Q: The target is a tetratricopeptide repeat group 5 domain-containing protein from Micrococcales, possibly just one domain of it, and the binder is a nanobody.

Target: MSEHDEWQAKIDAFWAEFDDSDADGCLRRMRALVAKRPAGDPEALAEWGGVHDSLGLEAEAVGPYRAALAAGLAPERAHQVTIQLASTLRNLGRTDEALELLDALDAPELA

Starting binder: QVQLQESGGGLVQAGGSLRLSCAASGRTSRILIMGWFRQAPGKEREFVAAISVRKGTTYDADSVKGRFAISRDNAKNTVYLQMNSLKPEDTAVYYCAAAGAYKGPDDSFDYYYWGQGTQVTVSS

The predicted pose of the binder on its target:
């Protein structure tokens, strides 16, 4: 099993055990997982955005999500992160930014 | 990464019952919430019910409260929608949906995995 596959298994375990009642613990555990990836790794940035988003820290999720997309995610993951980012922006009152992201999507499955 | 497959739709008389199933496959560890939405012709997609995967908390739209119940089989990554006391206005395509970032149960905009839909038709 590659180092990437081992890392992904730990990410899967993190989400299977996710409990938002201990936000600081969730952030510490995800920070440790993200730290195992190279700087700027798009998958790690997406997970960092995702944990903030899932803890209700939506403003803090925007930067990591945008950085993940800019660094280049695989197409299916990029599509998912774009939708998550658009939802986050809408909840923050940044509706024009959310609509621009959704208008730019090529895939029709959510239209 | 995640595929959702609905089943159990069909034609039923008013007052009858149906049970919908939605099986999730693929990388399901990331799913935090699963739910059901429905869309009748010419109408917007409408929230029906949702369940928090870890906590088991259920949420129901007012229009179906007391008549529909969502549940989950933890061993199978499957959610069910038990629909009782069906009315003609329940006629719609029912969609299973899932999300990996929990923001609330009732806004379709917050869900990003969707099934193909299953038709439920309730005759008078």
């Amino acid at each position: 099993m590659s180092e990437h596959d081992e890392w992904q298994a730990k990410i899967d375990a993190f989400w299977a055990e996710f409990d938002d009642s201990d936000a600081d613990g969730c952030l510490r555990r995800m920070r440790a997982l993200v730290a195992k990836r190279p700087a700027g790794d798009p998958e790690a940035l997406a997970e960092w955005g995702g944990v903030h988003d899932s803890l209700g820290l939506e403003a803090e999720a925007v930067g990591p999500y945008r950085a993940a997309l800019a660094a280049g995610l695989a197409p299916e993951r990029a599509h998912q992160v774009t939708i998550q980012l658009a939802s986050t922006l809408r909840n923050l009152g940044r509706t024009d930014e959310a609509l621009e992201l959704l208008d730019a999507l090529d895939a029709p499955e959510l239209a | 990464q995640v595929q959702l497959q609905e089943s159990g739709g069909g034609l039923v008389q008013a007052g009858g019952s149906l049970r919908l199933s939605c099986a999730a496959s693929g990388r399901t560890s990331r799913i935090l919430i699963m739910g059901w939405f429905r869309q009748a012709p010419g109408k917007e997609r409408e929230f029906v019910a949702a369940i928090s995967v870890r906590k088991g908390t259920t949420y129901d739209a007012d229009s179906v409260k007391g008549r529909f119940a969502i549940s989950r089989d933890n061993a199978k990554n499957t959610v069910y929608l038990q629909m009782n006391s069906l009315k003609p206005e329940d006629t719609a395509v029912y969609y299973c949906a899932a999300a990996g970032a929990y923001k609330g149960p009732d806004d379709s905009f917050d869900y990003y995995y969707w099934g193909q839909g299953t038709q439920v038709t309730v005759s008078s």

Where do they meet?

A: On a mostly helical surface. The target offers aromatic W15 and F18, acidic D12, D20, E47 and D53, and a largely polar stretch from Q80 to N91. All structures and binding outcomes here are computed predictions, with nothing measured experimentally. Numbering is sequential along each chain, and the parent is the best design so far.

Q: Does R30I/L32I make the binder worse than the starting parent?

A: Yes, it is predicted to bind worse. In the parent's CDR1, R30 forms a salt bridge with target E47 and rests on W15, while L32 lies against target W15 and F18. The variant cannot be placed reliably. Isoleucine cannot keep the salt bridge, but either mutation could be responsible.

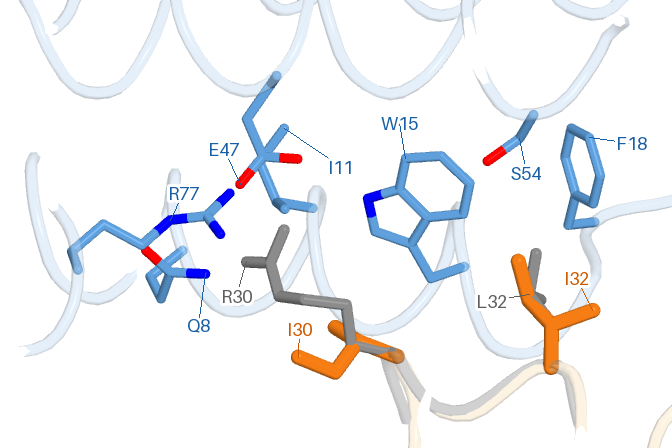
R30I/L32I laid onto the parent's pose near target W15, F18 and E47, with old side chains gray, new ones orange and target residues blue. Only one of the repeated predictions is pictured each time, with dashes for its possible hydrogen bonds; the text goes by what most predictions agree on, which may be fewer bonds.

Q: Following R27Y, how does binding compare?

A: It is predicted to be comparable, so the parent stays. Binder R27 hydrogen-bonds to target Q8 and pairs with D12, whereas tyrosine leans on target E76. The new contact may offset the loss.

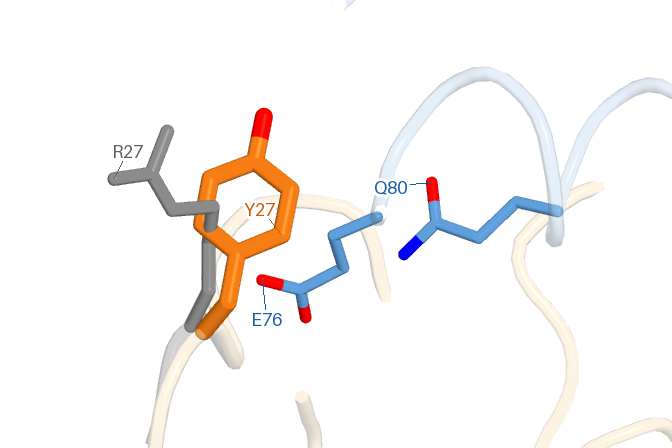
R27Y near target E76 and Q80, with the parent laid onto the new pose.

Q: Is R54K/Y112N predicted to bind more strongly?

A: No, it appears comparable. In CDR2, R54 bonds to the backbone of target A16 and touches F18; lysine bonds to the W15 backbone and touches A16. In CDR3, N112 keeps the tyrosine's hydrogen bond to target Q84 but loses Q80.

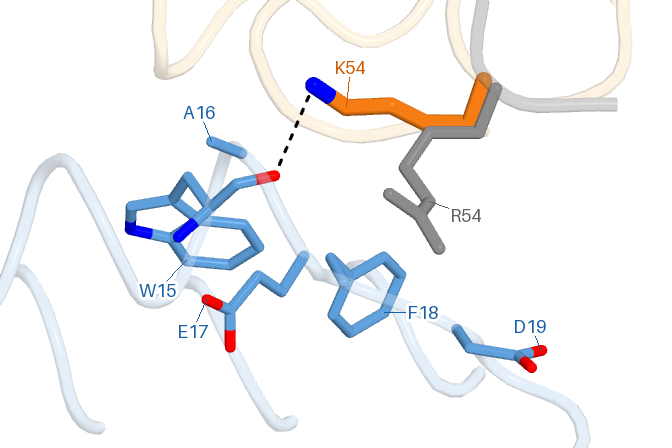
R54K beside target W15, A16 and F18.

Q: Is the binder worse after R30E?

A: Yes, predicted binding is worse, and the pose is uncertain. An acid replaces the arginine paired with target E47, plausibly turning attraction into repulsion.

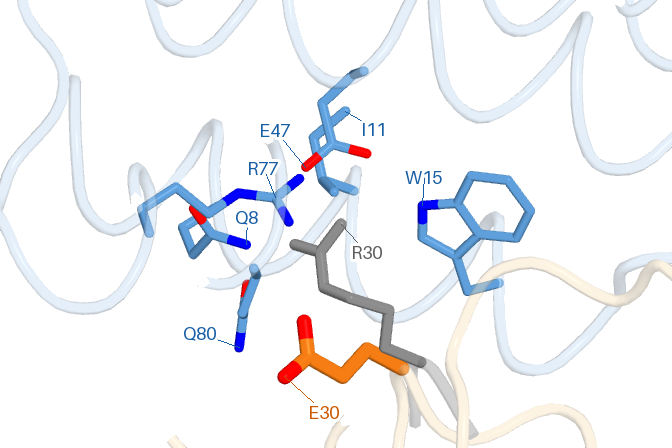
R30E with target W15, E47 and R77.

Q: How does R54K alone compare with the parent?

A: Modelled binding is comparable. Lysine bonds to the backbone of target W15 and A16 but gives up F18. Binder L32 also loses target W15, and binder K103 loses target S87.

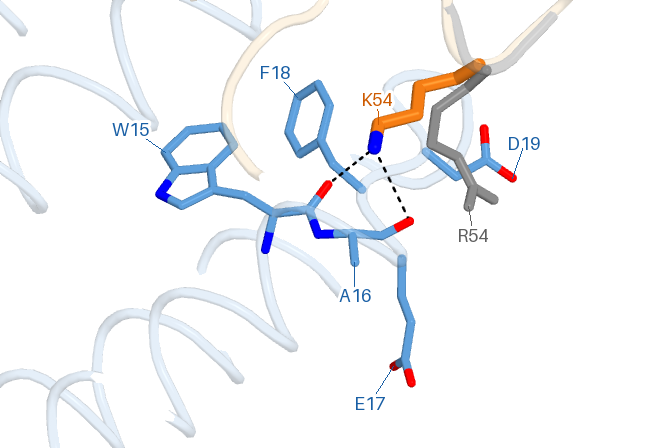
R54K along target residues W15 to D19.

Q: Is R30L expected to bind more strongly?

A: No, it appears weaker, with no dependable pose. Leucine is hydrophobic enough to suit target W15 but cannot pair with E47, which suggests that arginine's charge or reach matters.

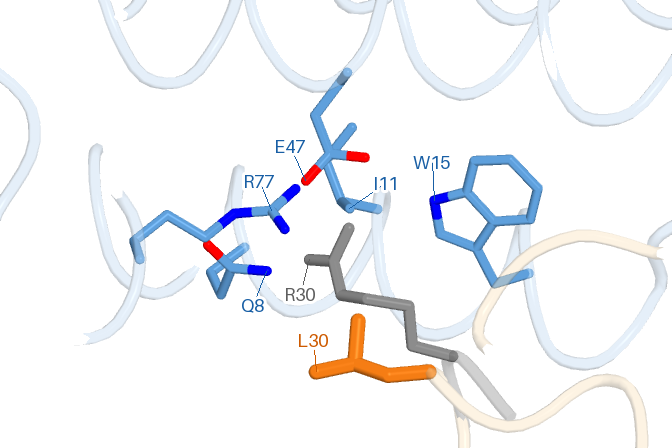
R30L laid onto the parent's pose near target W15, E47 and R77.

Q: Does S29T/G100D leave the binder worse off?

A: No, it is predicted to bind about the same. Threonine keeps serine's hydrogen bond to target D12. Binder G100 only grazes target S54, while aspartate bonds to Q80 and Q84. Binder Y112 shifts its packing from target Q84 to H79. The added bonds bring no clear gain, perhaps because burying a charge has a cost.

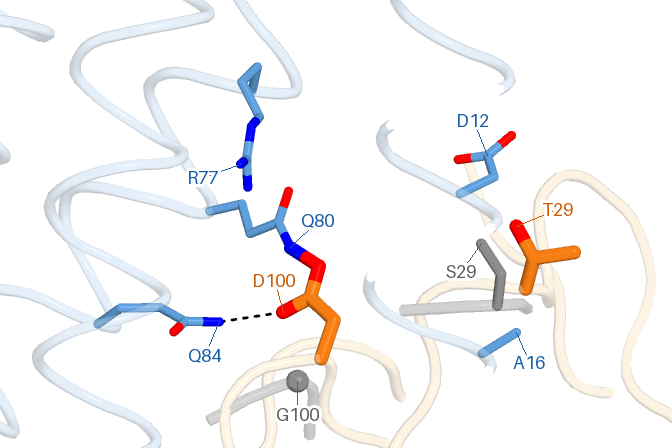
S29T/G100D with target D12, Q80 and Q84.

Q: How does binding compare after D110H/Y112K?

A: It is predicted to be far worse. In the parent, D110 bonds to target S87, and Y112 lies across target Q80 and Q84. The variant has no reliable pose. Removing an acid and adding a base near target R90 and R77 may be unfavorable, but the two effects cannot be separated.

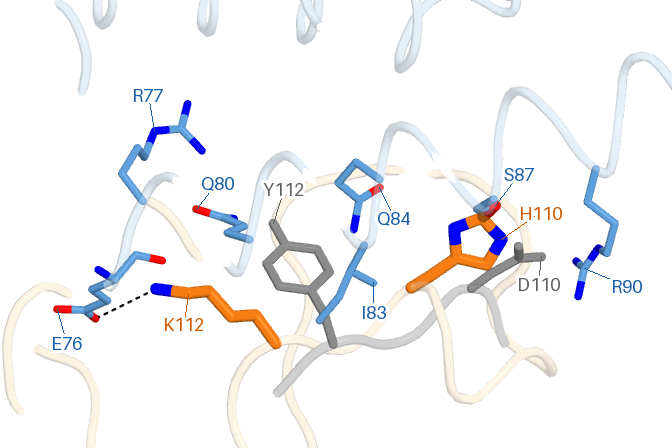
D110H/Y112K with target R77, Q80, Q84, S87 and R90.

Q: Is D107N predicted to strengthen binding?

A: No, it appears comparable. The binder's salt bridge to target R90 dwindles to a glancing contact, so this charge pair seems dispensable.

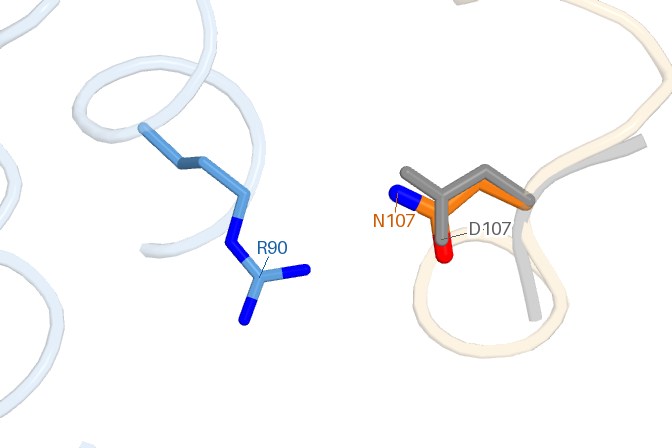
D107N beside target R90.

Q: Is S29D/Y111T a worse binder than the parent?

A: Yes, it is predicted to be far worse, and its placement is unresolved. Binder S29 bonds to target D12, so aspartate there could set two acids against each other. Binder Y111 has no stable target contact, though replacing it might disturb the loop.

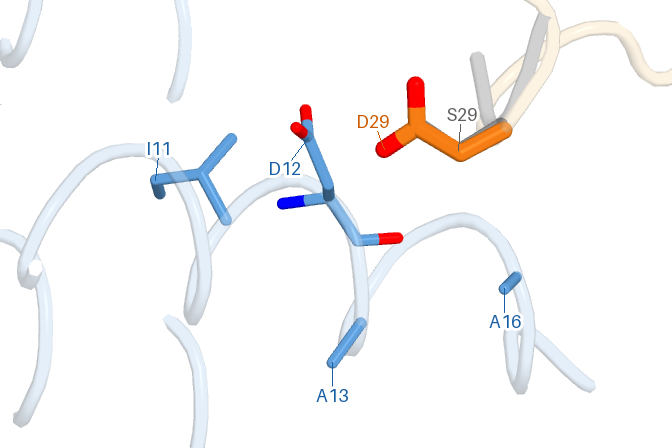
S29D laid onto the parent's pose near target D12 and A16.

Q: Following R54K/K103H, how does the binder compare?

A: It is predicted to bind far better and becomes the parent. Binder K103 has a salt bridge with target D53 and bonds to T88 and the Q84 backbone. Histidine instead hydrogen-bonds to D53 and S87 and nestles against E58, S87, T88 and N91. Binder K54 again bonds to the target backbone. Since R54K alone changes little, the gain probably comes from histidine, whose compact polar ring seems to fit this pocket.

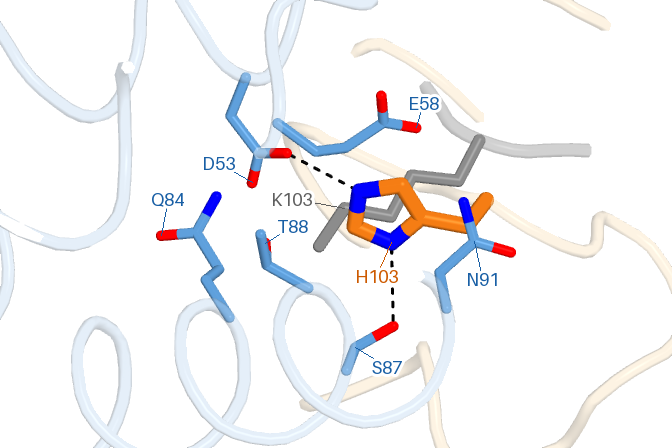
K103H among target D53, E58, S87, T88 and N91.

Q: Is R30Q/Y112W expected to bind more strongly than this new parent?

A: No, it appears far weaker, without a trustworthy pose. Glutamine cannot reproduce the salt bridge from binder R30 to target E47. Tryptophan may also be too bulky where Y112 meets target Q80, I83 and Q84.

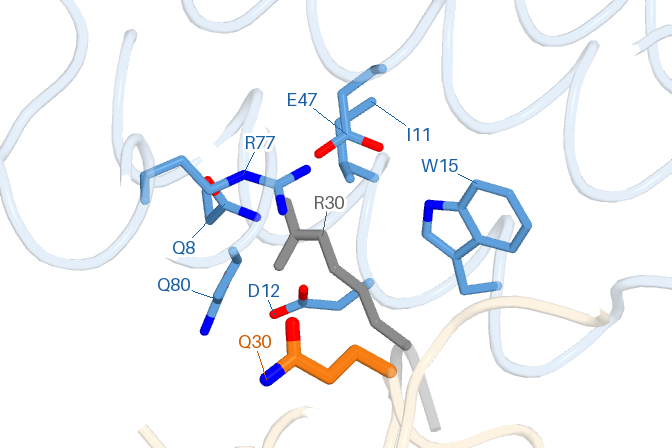
R30Q with target W15, E47 and R77.

Q: Does R27N/K55N make binding worse?

A: Yes, it is predicted to. Binder N27 keeps only a hydrogen bond to target D12 in place of a salt bridge, and N55 loses the pairing with target D20. Less positive charge facing these acids is a likely cause.

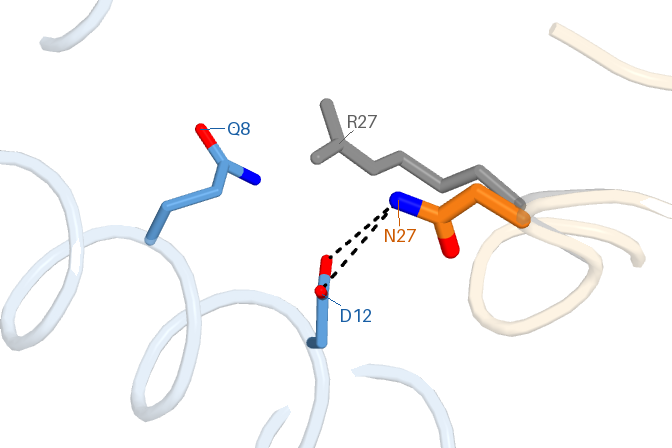
R27N beside target Q8 and D12.

Q: How does L32V/F109I compare with the parent?

A: Computed binding is far worse. The shorter V32 no longer reaches target W15 and F18. Binder I109 retains target R90 and L102 but loses the phenylalanine's contacts with A86 and S87. Either mutation could contribute.

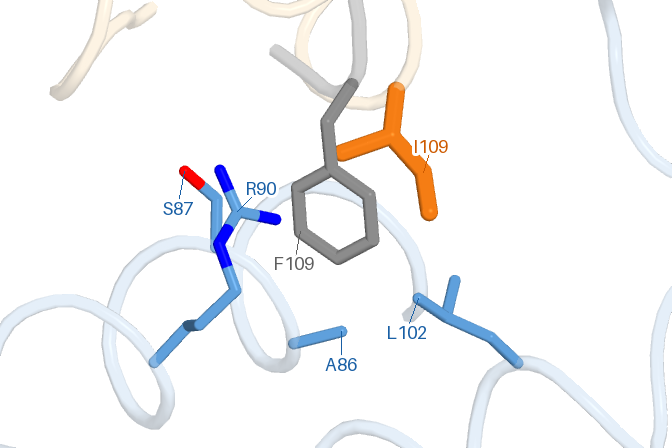
F109I with target A86, S87, R90 and L102.

Q: Is F109L predicted to bind more strongly?

A: Yes, it appears stronger and is carried forward. Leucine keeps only target R90, giving up A86, S87 and L102. Elsewhere, binder K54 gains target F18, and binder R30 loses its packing against target R77. These contacts do not readily explain the improvement.

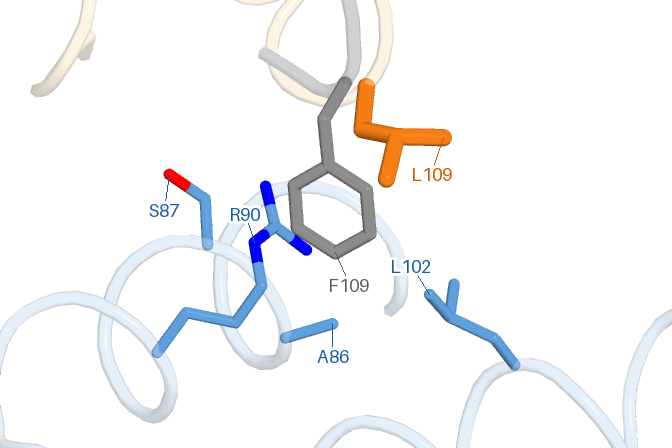
F109L with target A86, S87, R90 and L102.

Q: Is the binder worse after R27L/L32I?

A: Yes, far worse in the prediction, with no settled pose. Leucine removes the binder's salt bridge to target D12, and isoleucine, branching nearer the backbone, may fit less well against target F18. Since R27Y is tolerated, suspicion falls on position 32, though no step isolates it.

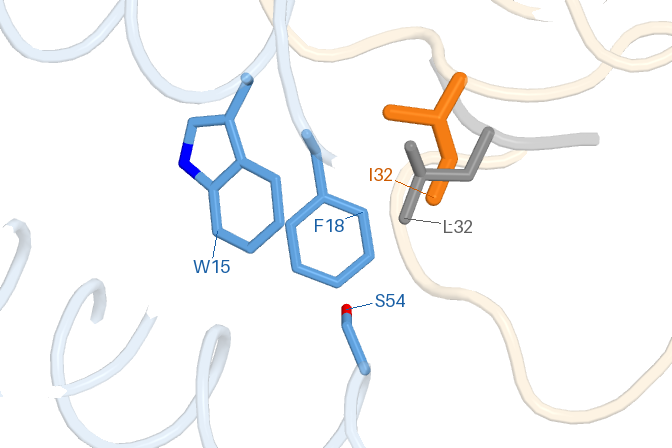
L32I near target W15, F18 and S54.

Q: Following K54Q/A101Y, how does binding compare?

A: It is predicted to be far worse. Binder A101 sits against target D53 and S54, with a backbone bond to Q84. Tyrosine trades these for contacts with W15, G50, Q84 and R77, and its bulk may displace CDR3. Binder Q54 also loses target F18 and the W15 backbone bond, so the cause may be shared.

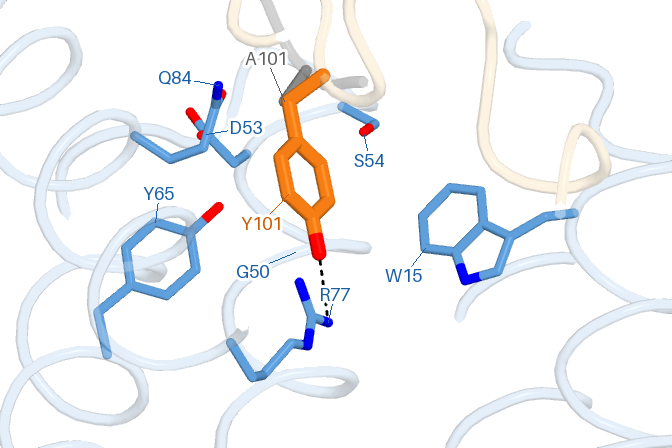
A101Y among target W15, G50, D53, S54, R77 and Q84.

Q: Is G104N/L109Q expected to bind more strongly?

A: Yes, it appears stronger and becomes the parent. Binder N104 just brushes target N91, where glycine has no lasting contact. Binder Q109 exchanges leucine's packing against target R90 for faint contacts with I83, R90 and L102, and binder R30 again rests on target R77. Polar side chains may suit this edge, but such light contacts leave the gain unexplained.

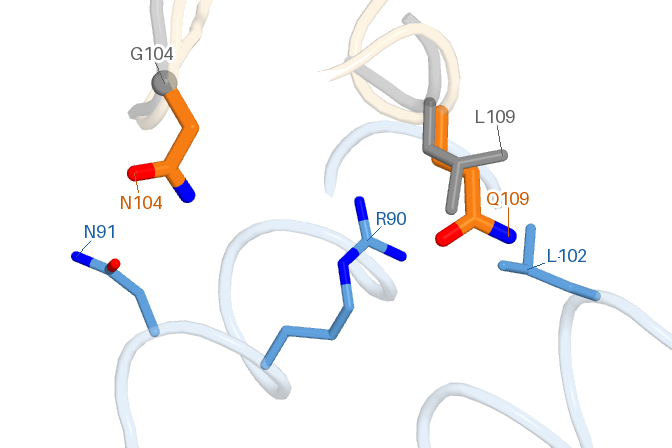
G104N/L109Q near target R90, N91 and L102.

Q: Which design is best overall?

A: The one carrying R54K/K103H/G104N/F109Q, predicted to bind far better than the start, with a confidently modelled interface.

Its sequence: QVQLQESGGGLVQAGGSLRLSCAASGRTSRILIMGWFRQAPGKEREFVAAISVKKGTTYDADSVKGRFAISRDNAKNTVYLQMNSLKPEDTAVYYCAAAGAYHNPDDSQDYYYWGQGTQVTVSS

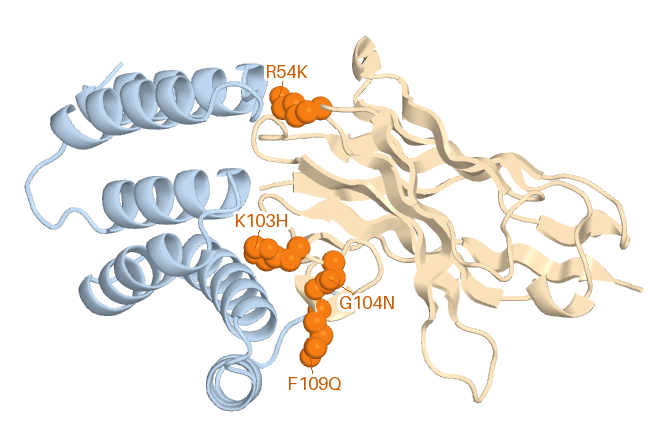
The final complex, with the target pale blue, the binder pale orange and side chains that differ from the start as orange spheres.

Q: What does this target want from a binder?

A: The predictions favor positive side chains facing its acids: binder R30 at target E47 most clearly, and probably R27 at D12 and K55 at D20. They also favor a small hydroxyl side chain at binder position 29, leucine at 32 against target F18, and lysine or arginine at 54 to reach the target backbone.

In CDR3, they favor histidine at 103, between target D53 and T88, while binder D110, Y112 and Y113 bond to target S87, Q84 and Q80. Position 109 need not be aromatic: leucine does better, and glutamine together with N104 better still.

They argue against replacing R30 and, less certainly because the mutations come in pairs, against an acid at 29, isoleucine or valine at 32, bulk at 101, and D110H/Y112K. Extra contacts alone are a poor guide to predicted binding.